A binder for this site on the small ribosomal subunit protein bS16 from Mycoplasmatota has two kinds of chemistry to deal with. Aromatic and aliphatic side chains from strands, loops and helices offer a nonpolar surface, but acidic and basic residues lie among them, and those are costly to cover without a partner. The binder here is a nanobody. All the structures and binding outcomes that follow come from computation, and none has been measured.

Target sequence: MVKLRLKRIGKKQAPFYRIVVADSRVNRNGQYIELVGTFNPLKDEVKIDNELTLKWLNNGAQPTDTVRSLLSKQGILKALHESKFSKNTQTENKKPVSKKTTKKSKDN

Starting nanobody: EVQLVESGGGLVQPGRSLTLSCAASGFVSRNDWVGWYRQAPGKQRELVAAILGDDITYADSVKGRFTISRDNAKNSIYLQMNSLRPEDTALYYCAAFLFTTQEKYWGQGTQVTVSS

Structure prediction before any mutation:
Amino acid sequence: MVKLRLKRIGKKQAPFYRIVVADSRVNRNGQYIELVGTFNPLKDEVKIDNELTLKWLNNGAQPTDTVRSLLSKQGILKALHESKFSKNTQTENKKPVSKKTTKKSKDN
Amino acid sequence: EVQLVESGGGLVQPGRSLTLSCAASGFVSRNDWVGWYRQAPGKQRELVAAILGDDITYADSVKGRFTISRDNAKNSIYLQMNSLRPEDTALYYCAAFLFTTQEKYWGQGTQVTVSS
Repeated sequence: MVKLRLKRIGKKQAPFYRIVVADSRVNRNGQYIELVGTFNPLKDEVKIDNELTLKWLNNGAQPTDTVRSLLSKQGILKALHESKFSKNTQTENKKPVSKKTTKKSKDN
Repeated sequence: EVQLVESGGGLVQPGRSLTLSCAASGFVSRNDWVGWYRQAPGKQRELVAAILGDDITYADSVKGRFTISRDNAKNSIYLQMNSLRPEDTALYYCAAFLFTTQEKYWGQGTQVTVSS
């Protein structure tokens, strides 16, 4: 199962979190598949790549409760629901999400 | 809307202990980020300890002396302060960053004074 979860990084005294796509069987400190955002609690800052996150959600990735809360404020879950039903209503079928680019996820 | 109320501050002698409490009036989940800050007169507010789920952070100056914990049933966050020093004298604030609103909420603060 692929999940969207928070991963702690940074110095022990300066909390900073990545929002990552990871296999649920991988250790929390293990490698992740893709970086989709960050949370900096010292700056009250949440950054989410909405397009990339939506692509993973369309592919069945499951957010943890914490990440689901982050996504609900950003409107991504509403966009996911509308995107699925709009595409299915149009014509065919399973259009792959064209924004599934794995090349960007590895860098940052 | 969330309101945070700190309590447990006071005047104590060096080497003694205090427990600060932060009671939330709205729902604060274990999946929200909660921190204790302090501000001494004339200084900037600094993070003392924070908790998000099982992830805990301490400032170097308090590591080993302070312990943050939470009680989800009471919707409360605690700061156990041991081996208090005069430099721990400050106004202590509880803060929570709620992911559903993406806003930080602050308490009014509780004064801790450590003096011989």

Numbering runs sequentially along each chain and follows no antibody scheme. In the starting model, binder W33, F97 and F99 gather around target F39, CDR2 lies against target R8 and Y17, and framework L47 rests on target P15 and L42. Each variant makes one swap in the incumbent, the best design so far.

## Q102H in CDR3

With Q102H, predicted affinity is far lower than for the starting design. The binder's glutamine lies against target V46 and K73, whereas the histidine variant has no reliable pose from which to read contacts. A rigid imidazole may fit poorly where a flexible chain can adapt, though that is only an inference. Q102 stays.

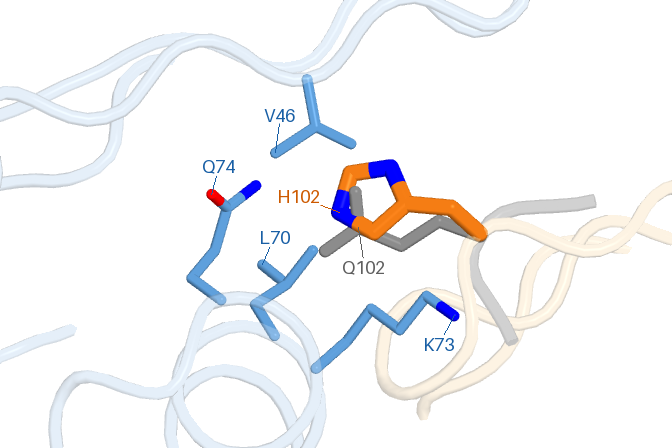
Q102H overlaid on the earlier design's pose near target V46, L70, K73 and Q74, with the old side chain in gray, the new one in orange and target residues in blue. Throughout, dashed lines are the polar contacts of just the one model drawn; the text goes by what most predictions agree on, which may be fewer bonds.

## D55K in CDR2

D55K is predicted to bind much worse and is dropped. The binder's aspartate sits against target R8 and Y17, forming a salt bridge with the first and a hydrogen bond with the second. With lysine, the model cannot place the nanobody confidently. The likely trouble is that the swap removes the arginine's partner and puts another positive charge beside it.

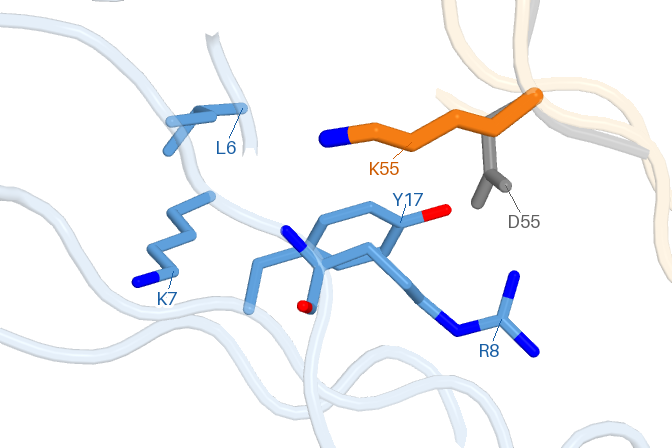
D55K superimposed on the earlier pose, with target L6, K7, R8 and Y17.

## N31Y in CDR1

N31Y is predicted to be beneficial, and this variant becomes the incumbent. Both side chains contact target D65 and T66 on a helix, but the hydrogen bond moves from T66 with asparagine to D65 with tyrosine. A phenol is a good donor to a carboxylate and brings a broad ring for packing, which may explain the gain. Elsewhere, binder L52 now reaches target F39, and framework K63 comes near the like charge of target K12.

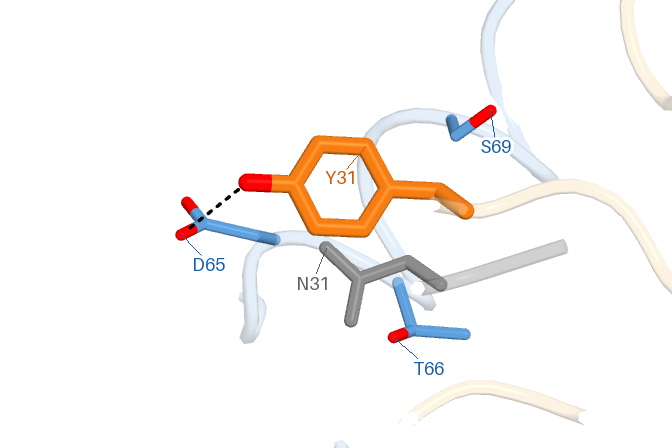
N31Y beside target D65, T66 and S69.

## Q102T in CDR3

The predicted effect of Q102T is about neutral, so the incumbent keeps its glutamine. That side chain lies on target V46 and K73 and, in this model, hydrogen-bonds to Q74. Threonine only grazes target D44 and Q74, while binder F99 picks up contact with target V46. The glutamine's contacts therefore seem dispensable, which suggests that histidine's problem is something it introduces, perhaps its ring.

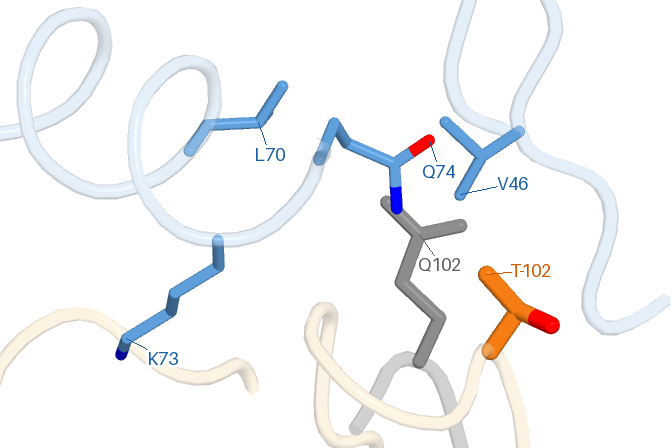
Q102T among target V46, L70, K73 and Q74.

## L52I in CDR2

For L52I the predicted effect is strongly negative, and leucine is retained. Binder L52 nestles against target L6, Y17 and F39, a nonpolar patch on the strands. The isoleucine variant yields no trustworthy pose. Since the two residues match in size and are similarly hydrophobic, shape is the probable cause: branching next to the backbone may crowd the loop or misdirect the tip of the side chain.

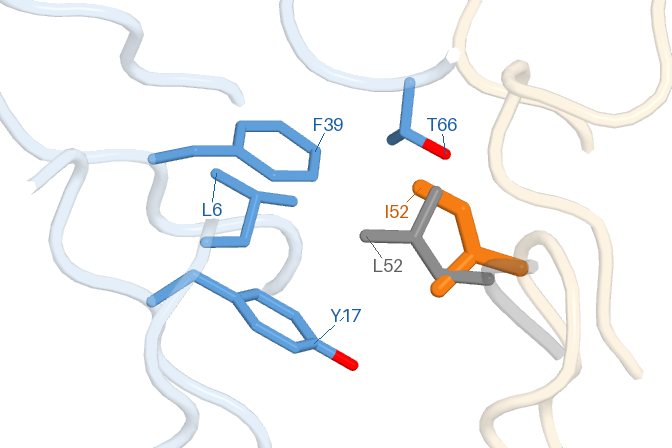
L52I laid onto the earlier pose, with target L6, Y17, F39 and T66.

## D55Y in CDR2

Predicted affinity is much lower with D55Y, leaving the incumbent unchanged. Aspartate's salt bridge to target R8 and hydrogen bond to target Y17 give way to a complex too uncertain to interpret. Tyrosine could in principle stack on either residue, but a large neutral ring is apparently no substitute for a compact carboxylate.

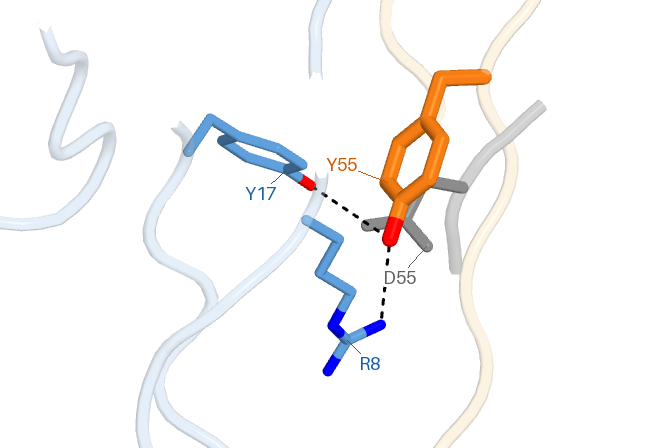
D55Y next to target R8 and Y17.

## K104Y in CDR3

K104Y is predicted to be highly deleterious and is not kept. The binder's lysine lies along target D44, forms a salt bridge with it and donates a hydrogen bond to the backbone of target P41. No dependable pose emerges for tyrosine. An ammonium group can serve a carboxylate and a carbonyl together, a job that a neutral phenol probably cannot take over.

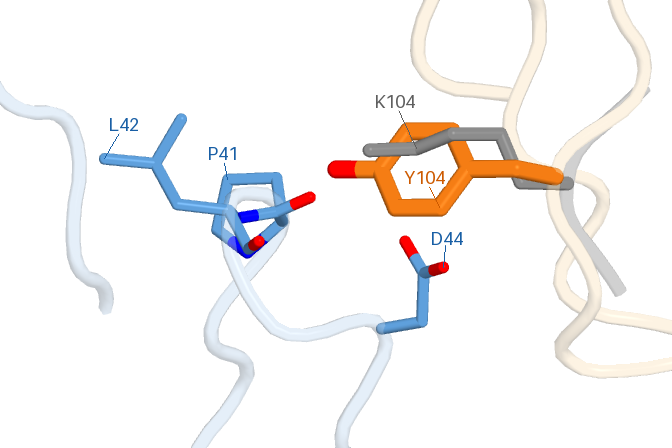
K104Y overlaid on the earlier pose, with target P41, L42 and D44.

## F97I in CDR3

The F97I variant is predicted to bind far worse, so phenylalanine stays. Its ring covers target F39, D44 and V46, while the isoleucine variant cannot be positioned with confidence. Being nonpolar seems insufficient here. The reach and flat face of the ring, next to an aromatic partner, may be what counts.

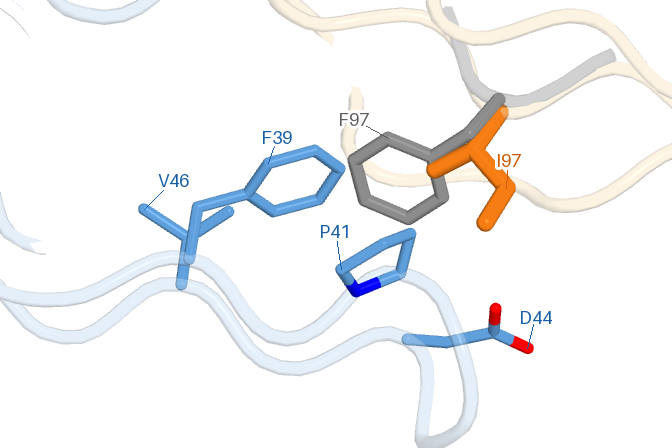
F97I placed on the earlier pose, with target F39, P41, D44 and V46.

## T101I in CDR3

With T101I, predicted affinity is higher, and the swap joins N31Y in a new incumbent. Threonine and isoleucine both just brush target K73, and the only other change is that binder Y31 loses its packing against target T66. These contacts do not explain the gain. An effect on the shape of CDR3 is possible but speculative.

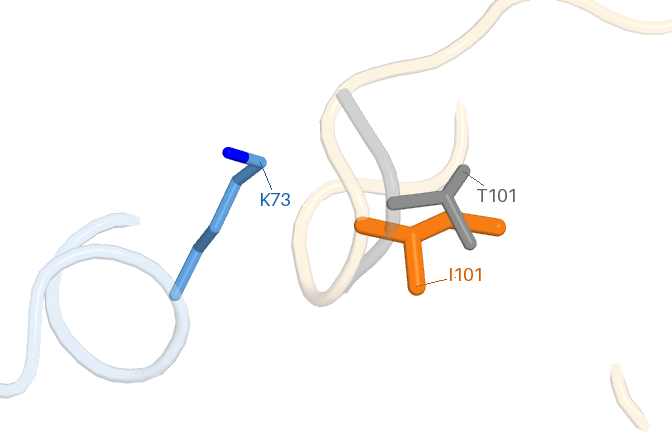
T101I near target K73.

## G53D in CDR2

G53D has a negative predicted effect and is set aside. The binder's glycine makes no consistent contact with the target, and aspartate merely skims target T66. The contacts say little, but a carboxylate might lose water here without gaining a partner, or the loop might need glycine's backbone freedom.

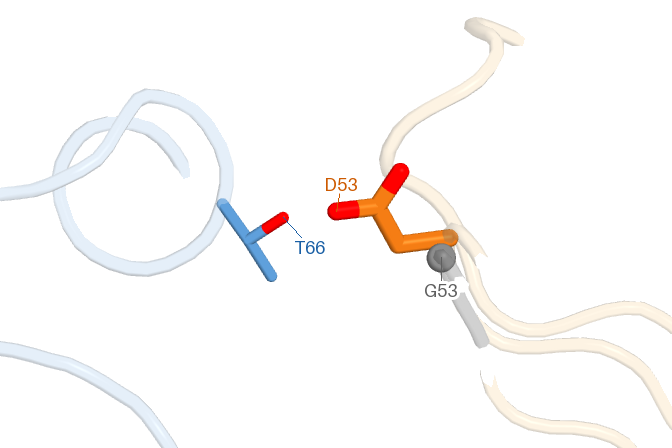
G53D near target T66.

## K104Y alongside I101

K104Y, now made in the incumbent that carries I101, is again predicted to bind much worse. Binder K104 still links target D44 to the backbone of target P41, and the tyrosine variant again lacks a credible pose. The nearby swap in CDR3 does not appear to relieve the need for lysine, which remains.

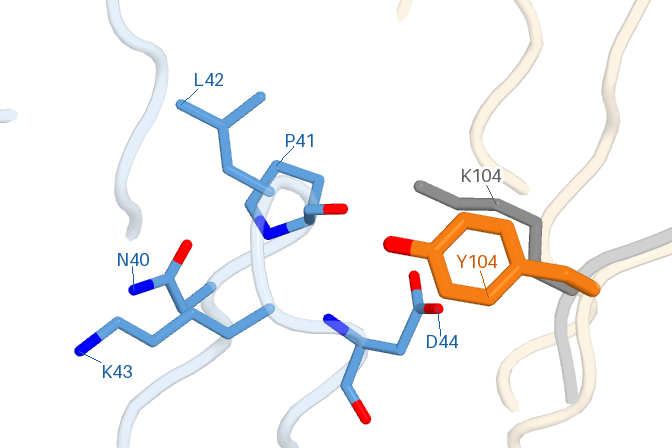
K104Y superimposed on the earlier pose, with target N40, P41, L42, K43 and D44.

## T57S in CDR2

Predicted affinity is lower for T57S, so threonine is kept. Serine preserves the hydrogen bond to target R8 and the contact with P15, but no longer lies against target Q13. Binder K63 also moves away from target K12, without making up the difference. Serine lacks only a methyl group, so that methyl presumably contributes packing or steadies the hydroxyl.

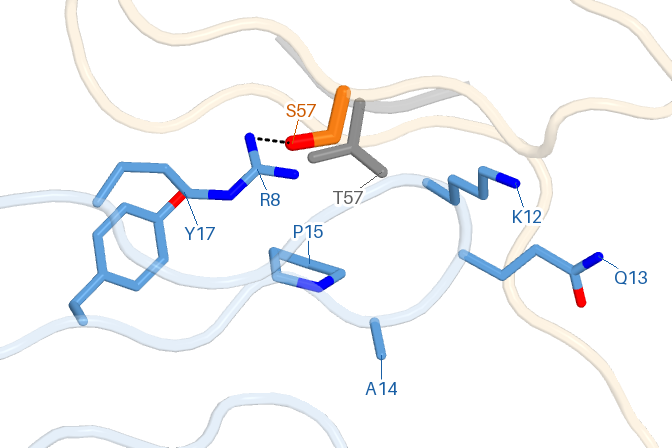
T57S with target R8, K12, Q13, A14, P15 and Y17.

## D55N in CDR2

D55N is predicted to be strongly deleterious, and the incumbent stands. Asparagine still rests on target R8 but loses the salt bridge, along with the packing and hydrogen bond to target Y17. The disturbance spreads: binder T57 lets go of target R8 and Q13, and binder F99 leaves target T66. New contacts from binder Y31 and L52 to target T66, and from binder W33 to target Y17, do not compensate. Because asparagine is nearly the same shape as aspartate, the result points to the charge.

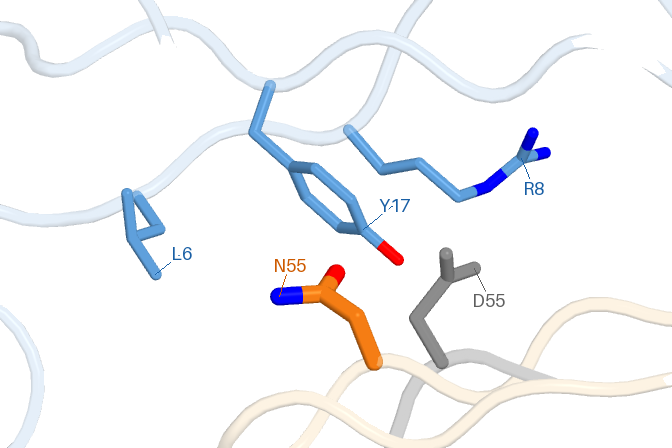
D55N beside target L6, R8 and Y17.

## Y31D in CDR1

The Y31D variant is predicted to bind worse, and tyrosine carries forward. Aspartate recovers packing and a hydrogen bond with target T66, but gives up the hydrogen bond to target D65 and sets a negative charge against that acid. Binder L52 also loses target F39, while binder T100 gains target S69. Repulsion is a plausible explanation, consistent with tyrosine, which hydrogen-bonds to D65, faring better than either asparagine or aspartate.

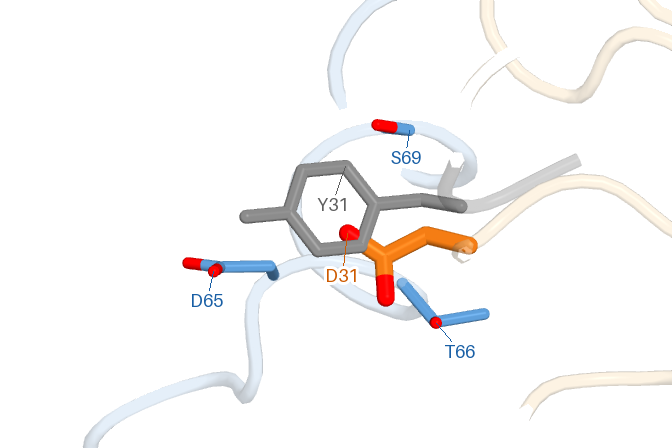
Y31D beside target D65, T66 and S69.

## F99Q in CDR3

F99Q has a large negative predicted effect and is discarded. The binder's phenylalanine spans target F39 on a strand and T66, S69 and L70 on a helix. With glutamine, no convincing arrangement of the complex is found. A flexible polar amide is probably a poor filler for the space between those two elements.

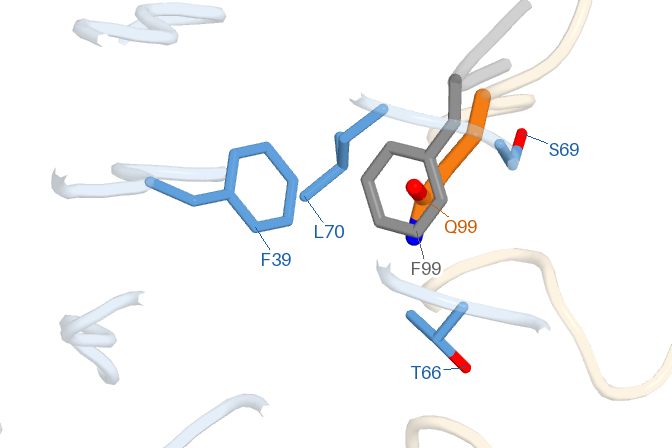
F99Q laid onto the earlier pose, with target F39, T66, S69 and L70.

## T57Y in CDR2

T57Y is predicted to be deleterious, so the incumbent holds. Tyrosine spreads over target R8, Q13, A14 and P15 and hydrogen-bonds to the Q13 backbone, but threonine's hydrogen bond to R8 is gone. The backbone of binder I56 bonds to that arginine instead, binder T100 meets target S69, and binder K63 draws away from target K12. The broader contact does not account for a loss, although fitting the ring may disturb the geometry around target R8.

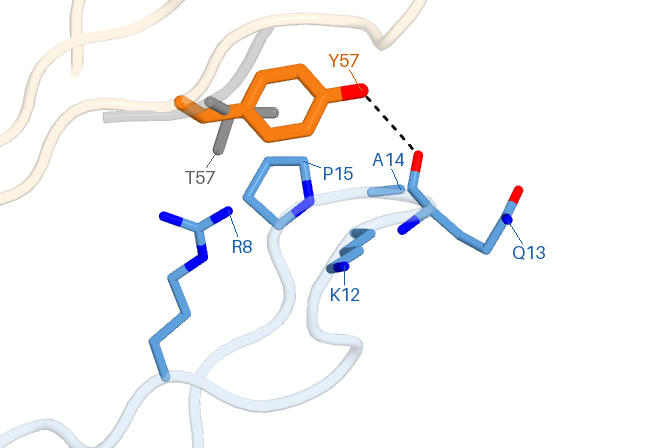
T57Y with target R8, K12, Q13, A14 and P15.

## D55E in CDR2

With D55E, predicted affinity is far lower, and aspartate stays. Glutamate keeps the charge yet makes only glancing contact with target R8 and Y17, losing both the salt bridge and the hydrogen bond. A new salt bridge from binder D60 to target K12 does not rescue it. The extra methylene seems to put the carboxylate out of register. Together with lysine, tyrosine and asparagine, this suggests that the position needs both negative charge and short reach.

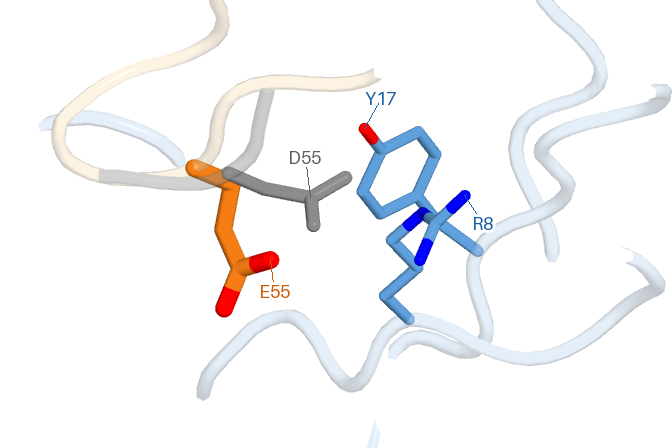
D55E beside target R8 and Y17.

## The resulting design

The best design overall carries N31Y and T101I. It is predicted to bind far better than the starting nanobody, with moderate confidence in the modelled interface.

Final nanobody: EVQLVESGGGLVQPGRSLTLSCAASGFVSRYDWVGWYRQAPGKQRELVAAILGDDITYADSVKGRFTISRDNAKNSIYLQMNSLRPEDTALYYCAAFLFTIQEKYWGQGTQVTVSS

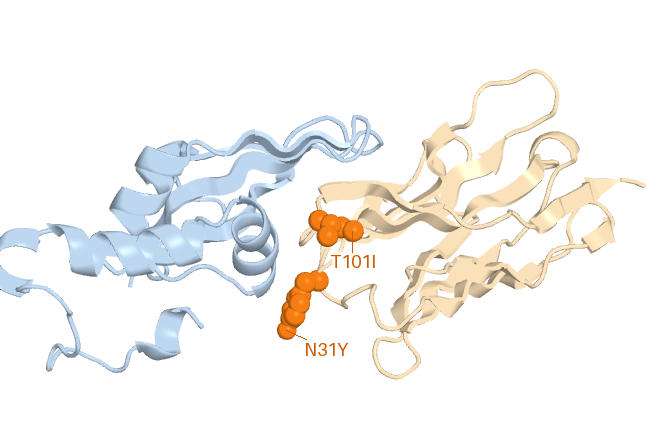
The whole final complex, with the target in pale blue, the binder in pale orange and the side chains changed by N31Y and T101I as orange spheres.

## What this target wants

The predictions favor a closely fitted nonpolar center around target F39, with phenylalanines at binder positions 97 and 99 and leucine at 52. Binder W33 and L47 also provide packing, though no swap tests them. Around this center, the models prefer precise partners for the target's charges: binder D55 for target R8 and Y17, binder T57 as a further hydrogen-bonding partner for R8, and binder K104 for target D44 and the P41 backbone.

The predicted gains come from tyrosine at binder position 31, which hydrogen-bonds to target D65, and from isoleucine at 101, for reasons the contacts leave open. Binder position 102 accepts glutamine or threonine but not histidine, and 53 does better as glycine than as aspartate.

The predictions argue against placing an acid beside target D65, removing the charge at binder 55 or 104, or replacing the rings at binder 97 and 99. They also caution against trusting conservative swaps, since L52I, T57S, D55N and D55E all lower predicted affinity. On this surface, the length and branching of a side chain appear to matter alongside its chemical class.